# Reading a minibinder's interface with a MarR family regulator

The starting design is a 65-residue minibinder with three helices, set against a mostly helical surface of a MarR family DNA-binding transcriptional regulator from Pseudomonadota. All structures and effects here are computed rather than measured, so real binding may differ.

Target sequence: MKAKRYHLPYLEDVRNRRHVCFSEQLRSANRSITKLYNEYLGGTDIGIAQFSLLIRLYYFGEVKMSRLARALETERTTVARNVQLLERSGHLEVVAGEDARHRLVRLTPKGFASLEKALPHWRRAQDDLLKHLGPAQWDALFKGLRVLAELERLQDGGPGAAAPQASSGRKKKASG

Starting design: MRPLTAFEELFYLGEAFIGGEEEIAEWYREDGLSDDEARAEARRFFDERRAETRAISEKAERERR

Structure prediction before any mutation:
Amino acid sequence: MKAKRYHLPYLEDVRNRRHVCFSEQLRSANRSITKLYNEYLGGTDIGIAQFSLLIRLYYFGEVKMSRLARALETERTTVARNVQLLERSGHLEVVAGEDARHRLVRLTPKGFASLEKALPHWRRAQDDLLKHLGPAQWDALFKGLRVLAELERLQDGGPGAAAPQASSGRKKKASG
Amino acid sequence: MRPLTAFEELFYLGEAFIGGEEEIAEWYREDGLSDDEARAEARRFFDERRAETRAISEKAERERR
Repeated sequence: MKAKRYHLPYLEDVRNRRHVCFSEQLRSANRSITKLYNEYLGGTDIGIAQFSLLIRLYYFGEVKMSRLARALETERTTVARNVQLLERSGHLEVVAGEDARHRLVRLTPKGFASLEKALPHWRRAQDDLLKHLGPAQWDALFKGLRVLAELERLQDGGPGAAAPQASSGRKKKASG
Repeated sequence: MRPLTAFEELFYLGEAFIGGEEEIAEWYREDGLSDDEARAEARRFFDERRAETRAISEKAERERR
């Protein structure tokens, strides 16, 4: 039993929320927003995940898989799989770099055409979401999400920064 | 102020999706460059891409005539 310092209003807040875990709320919001953006992009040949990858390729021009993975903030294997799918559909191509062991990824003319076609639909999704949230909530959410994206700094400097990693191989050490 | 071409709009959106020059500088710092070196490399990268994208956009506009 918890200490008696908790009072009923706190417990009512917990019971009145379906998902009190912050991680669960983020996961739910991500699913909803992804579905929304994909509905807006439904008249095109790419979804929001592909738009996100291809626009980075457009910006980079030609890029190593490792840099693309870092830009997408995801694992190399996930990026490799998405790149393979987009290569099959003709939206990007994988070419040999000067070092034949390093593979480079670049946008094809079809990939650019898909981005160009998707752009007004993406813009509508952005505009409608902004209208729904209003500018103040929109700005506050972006600021909050930026803070969450940087939580590794808390972990690097927090009590768990030196947590054991030999058995799991995750969690970064405190930076120096 | 004129409307942006798709080339220009996609460039600025791509920059925003990446997180800007500071994010690229952070990647260079993780690769071992000093803060000053990392900022210089990131600046060079963005300048080169901006110039290349502008050249492509200007060529496309000339060819629409």

Binder helix 1 lays L10, L13 and F17 along a hydrophobic patch that includes target I55, Y58 and W122. Helix 2 sets W27 and E30 beside target R70, while R49 on helix 3 hydrogen-bonds to the target's backbone. Each variant adds mutations to the template, the best binder so far.

## 1. What do G20->T and W27->F do?

Prediction: The effect is strongly negative, and the template stays. Binder G20 is a loop residue with no steady target contact, while W27 rests against target F60, R67, R70 and A71. The variant cannot be placed reliably. Threonine may strain a turn that needs glycine's flexibility, but this pair does not separate the mutations.

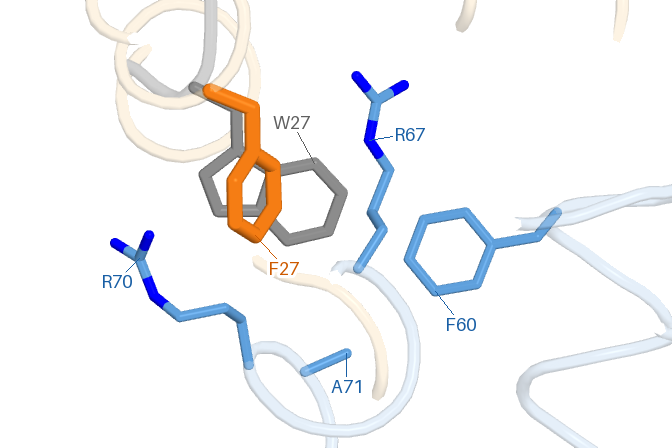
W27->F beside target F60, R67, R70 and A71, with the old side chain gray, the new one orange and target residues blue. The close-ups each come from a single predicted structure, whose polar contacts are dashed; the description keeps to bonds found in a majority of the models.

## 2. How do E15->Q and E30->R fare?

Prediction: A strongly negative effect rules out the pair. Binder E15 lies against target Y59, and binder E30 forms a salt bridge with target R70. No dependable arrangement emerges afterward, possibly because arginine at position 30 turns attraction into repulsion.

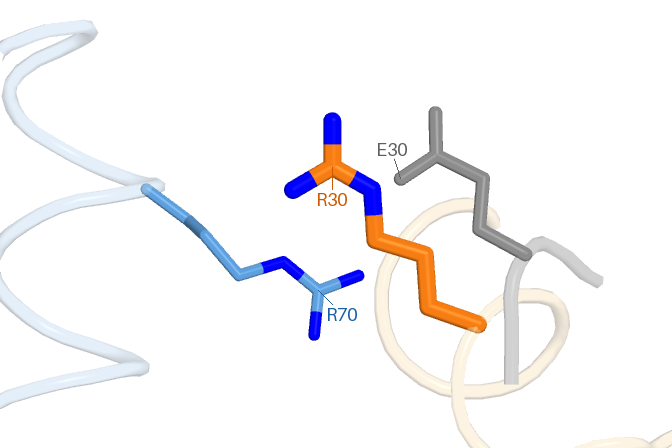
E30->R near target R70, overlaid on the template's pose.

## 3. What happens with E23->Q and F46->K?

Prediction: The effect is positive, and both mutations enter the template. On helix 2, binder E23 sits near the like-charged target E73, whereas neutral Q23 makes no steady contact. On helix 3, binder F46 leans on target Y59, which K46 only grazes. Relief of charge repulsion is a plausible explanation, though either mutation could contribute.

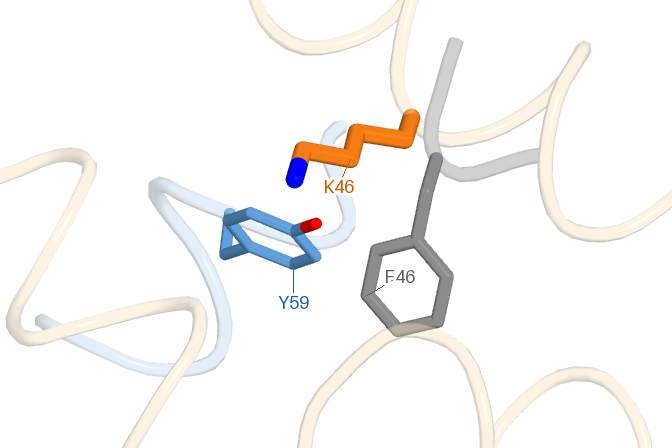
F46->K beside target Y59.

## 4. What follows from L10->W and S57->K?

Prediction: Their effect is strongly negative, so neither is kept. Binder L10 nestles among target I55, Y58, F112, L115 and L119, and binder S57 also meets F112. The variant has no reliable placement. Tryptophan may overfill the leucine's pocket, and lysine may suit the aromatic neighbor poorly.

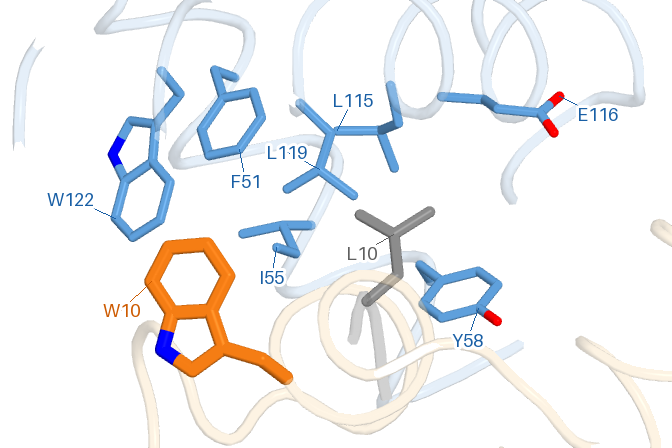
L10->W overlaid on the template's pose, among target residues including I55, Y58, L115 and L119.

## 5. What do E15->W and I56->E change?

Prediction: The effect is neutral, leaving the template unchanged. Binder W15 contacts target Y59 as glutamate did, and binder E56 hydrogen-bonds to target Y58, where isoleucine had no steady partner. Target Y59 also gains binder I24 but loses its packing with binder R49, so gains and losses may cancel.

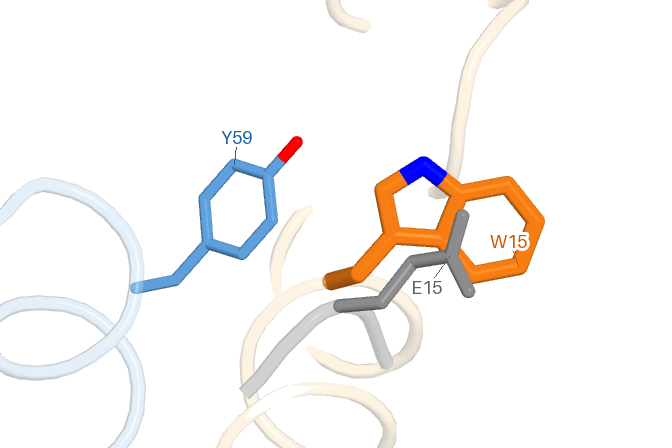
E15->W beside target Y59, with the old binder overlaid on the new pose.

## 6. What about E15->W with W27->Q?

Prediction: This pairing has a negative effect and is dropped. Binder W15 again meets target Y59. Binder Q27 hydrogen-bonds to target R67 but gives up tryptophan's broad packing, while binder I24 picks up target F60. Since W15 was tolerated in variant 5, the missing ring at position 27 is the likelier cause.

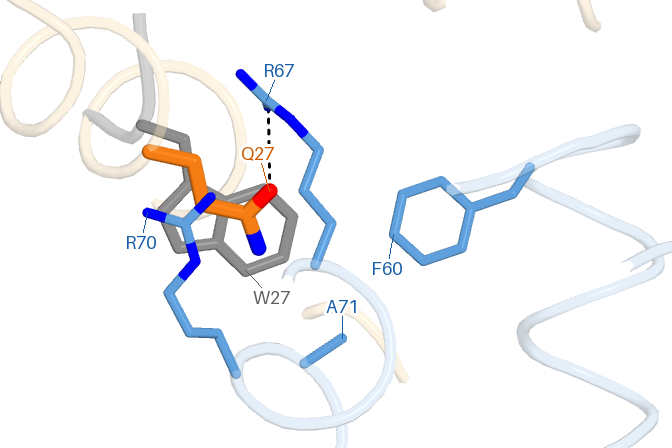
W27->Q beside target F60, R67, R70 and A71.

## 7. How do E26->D and E30->D play out?

Prediction: Shortening both helix 2 acids is neutral, and the template stands. Binder position 26 has no lasting target contact either way. Binder D30 retains the salt bridge to target R70, suggesting that charge matters more here than reach.

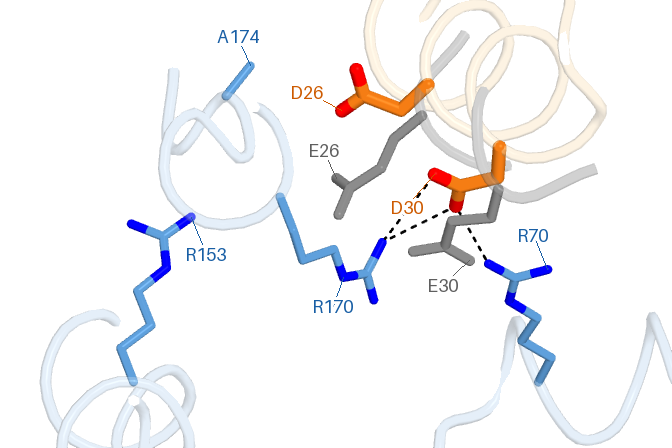
E30->D and E26->D with target R70, R153, R170 and A174.

## 8. What does E63->Y do?

Prediction: Its effect is neutral, so it is not adopted. Near the end of helix 3, binder E63 touches target P109, and tyrosine extends that contact to target K110 and A113. Meanwhile, binder W27 loses target R70. The added packing at this edge brings no evident net benefit.

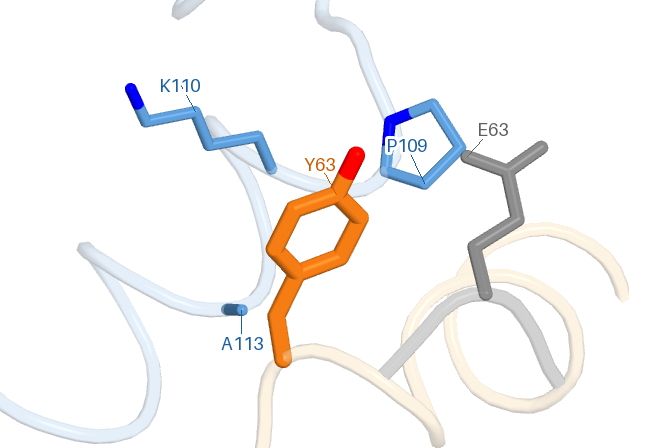
E63->Y beside target P109, K110 and A113, with the old binder overlaid on the new pose.

## 9. How does R49->Y fare?

Prediction: This single mutation is strongly negative, and arginine stays. In the template, binder R49 lies across target Y59 and F60 and hydrogen-bonds to the F60 backbone. With tyrosine, the binder's position becomes uncertain. A rigid ring probably cannot reproduce arginine's flexible reach and hydrogen-bond donors.

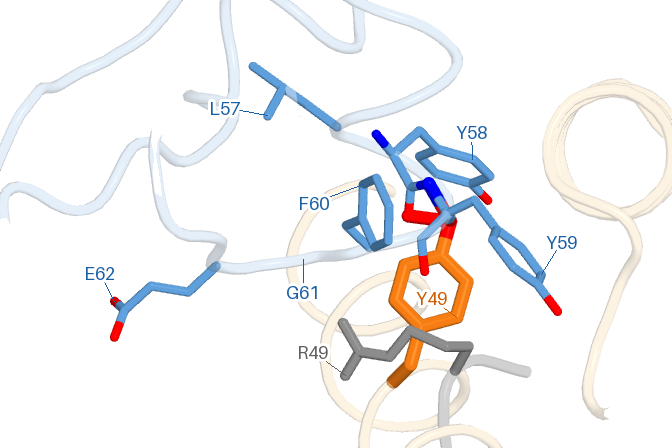
R49->Y beside target L57 through E62.

## 10. What happens with L13->D and R49->E?

Prediction: The pair is discarded for a strongly negative effect. Binder L13 normally meets target I55 and W122, and binder R49 engages the target backbone, but the variant yields no trustworthy complex. Aspartate would be costly to bury among hydrophobic residues, and glutamate cannot donate arginine's hydrogen bonds. Either could be responsible.

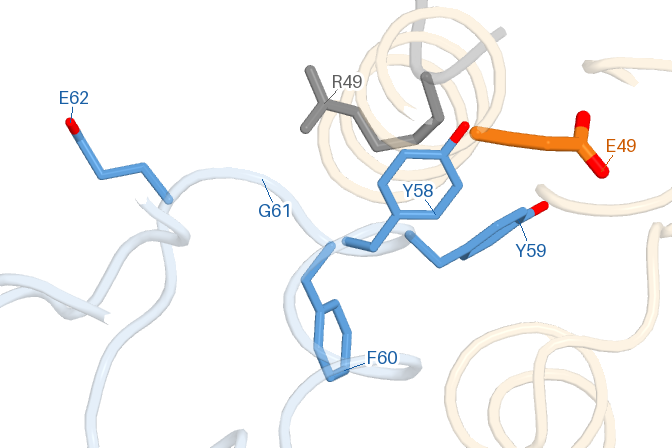
R49->E near target Y58 through E62, overlaid on the template's pose.

## 11. What do L13->F and F17->E change?

Prediction: The effect is strongly negative, and neither carries forward. Binder F13 keeps leucine's contacts with target I55 and W122. Binder F17 had covered target F51, S52, I55, R56 and W122, with a backbone hydrogen bond to R56. E17 offers only a salt bridge to that arginine, probably a poor exchange for so much packing.

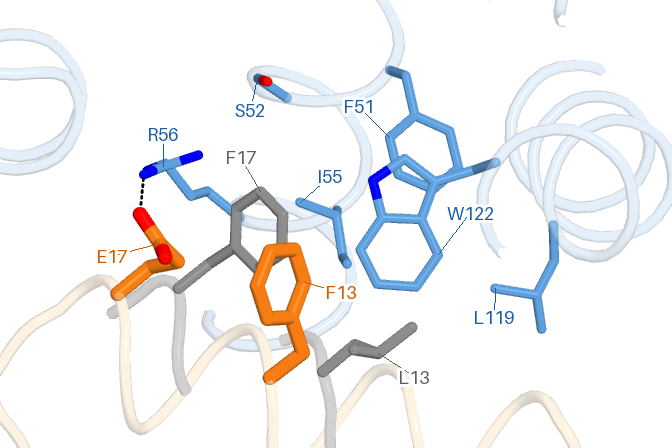
F17->E and L13->F among target F51, S52, I55, R56, L119 and W122.

## 12. What follows from I18->G and E26->D?

Prediction: Together they are neutral, and the template holds. Binder I18 rests on target R56, Y59 and F60, whereas glycine merely brushes R56 and F60. Binder position 26 still lacks a steady partner. Elsewhere, binder I24 gains target F60, and binder W27 trades target R70 and A71 for V63. This repacking may offset the lost side chain.

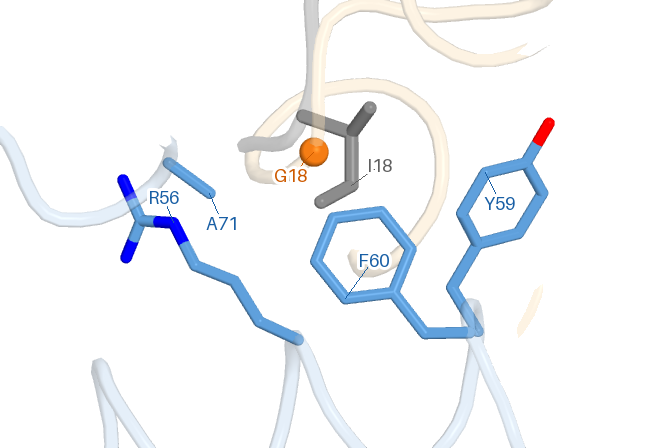
I18->G beside target R56, Y59, F60 and A71.

## 13. What about E63->V?

Prediction: A neutral effect leaves E63 in the template. Valine loses the contact with target P109 and makes no steady replacement. Taken with the tyrosine variant, this suggests that the tip of helix 3 contributes little.

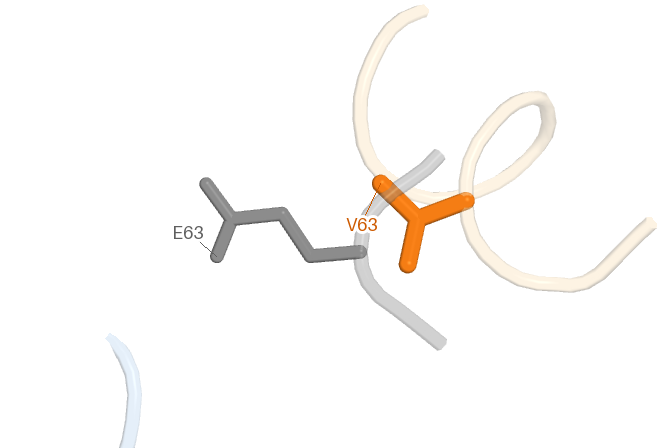
E63->V, with the old binder overlaid on the new pose and no target residue close enough to draw.

## 14. What does W27->F do alone?

Prediction: The effect is positive, and F27 joins the template. Phenylalanine preserves the contacts with target F60, R67, R70 and A71, and binder I24 now reaches target Y59. Unlike glutamine, the smaller ring keeps an aromatic face, and it may let helix 2 settle better. This points to G20->T as the problem in variant 1, although the template has since changed.

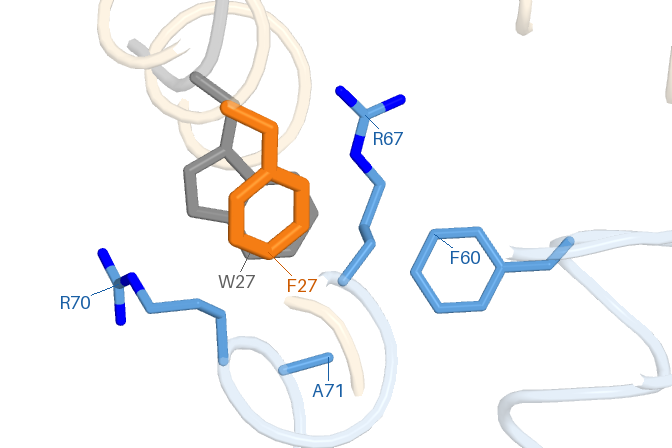
W27->F beside target F60, R67, R70 and A71.

## 15. How do F7->Y and T53->V play out?

Prediction: With a positive effect, both carry forward. Binder Y7 keeps phenylalanine's packing against target F112 and its backbone hydrogen bond to target Y58. Binder V53 touches Y58 less than threonine did. Binder R49 also loses its packing with target F60, and binder R64 its salt bridge to target E116. These contacts do not explain the gain.

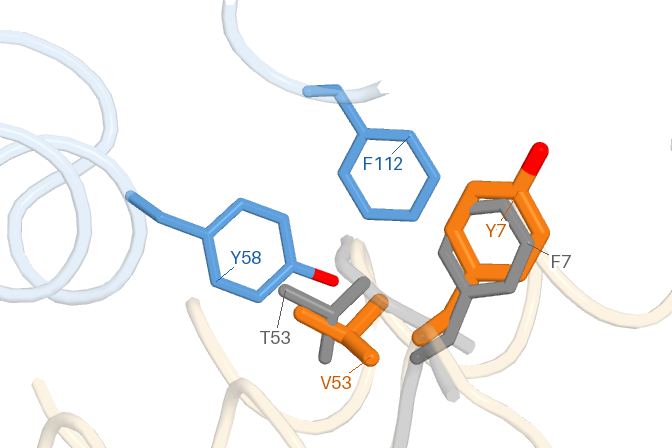
F7->Y and T53->V beside target Y58 and F112.

## 16. What happens with G14->A?

Prediction: Adding this methyl group has a negative effect, so glycine remains. On helix 1, binder G14 only skims target I55 and Y59, while alanine presses against both. Binder F11 gains target Y58, but binder F17 loses target S52. The extra bulk may nudge the helix out of its close fit.

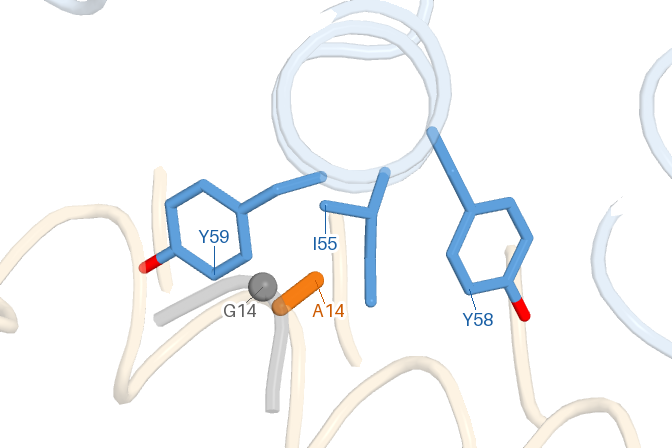
G14->A beside target I55, Y58 and Y59.

## 17. What do E15->Q and I24->K do?

Prediction: The effect is negative, and the template is retained. Binder Q15 still meets target Y59, but binder position 24 switches from Y59 to target F60. Target A71 passes from binder F27 to Q23, and F27 gains a backbone hydrogen bond to target R67. Lysine may suit this aromatic patch less than isoleucine, though its role is not isolated.

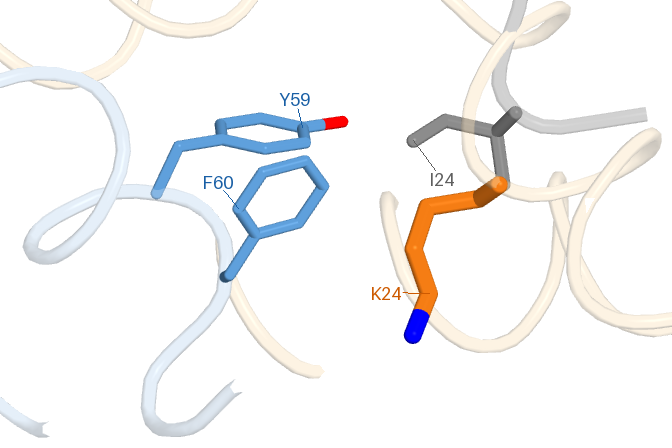
I24->K beside target Y59 and F60.

## The resulting design

Variant 15 is the best overall, carrying F7->Y, E23->Q, W27->F, F46->K and T53->V. Their combined predicted effect relative to the start is strongly positive, and the interface is modelled with confidence.

Final design: MRPLTAYEELFYLGEAFIGGEEQIAEFYREDGLSDDEARAEARRFKDERRAEVRAISEKAERERR

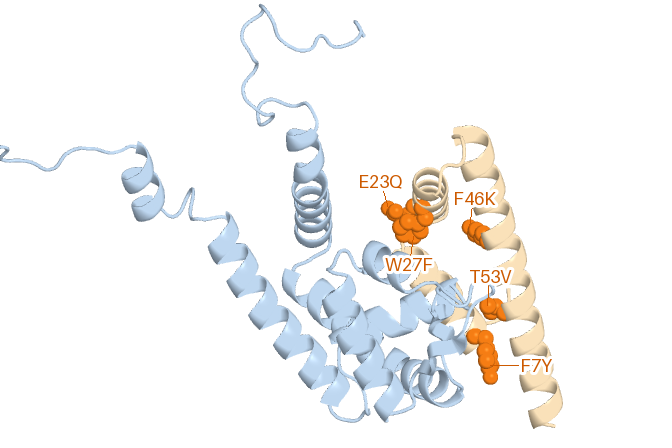
The final complex, with the target pale blue, the binder pale orange and side chains that differ from the start as orange spheres.

## What this target wants from a binder

The predictions favor a hydrophobic face on helix 1, with binder L10, L13 and F17 covering the patch around target I55, and glycine at binder position 14 allowing a close approach. On helix 2, they favor phenylalanine at position 27 against target F60 and R67, and an acid of either length at position 30 facing target R70. On helix 3, they favor arginine at position 49 to hydrogen-bond with the target backbone, while position 63 tolerates varied side chains.

Single mutations argue against alanine at binder position 14 and tyrosine at 49. Paired mutations suggest, less firmly, avoiding extra bulk at 10, acids at 13, 17, 23 or 49, threonine at 20, glutamine at 27, and positive charge at 24 or 30.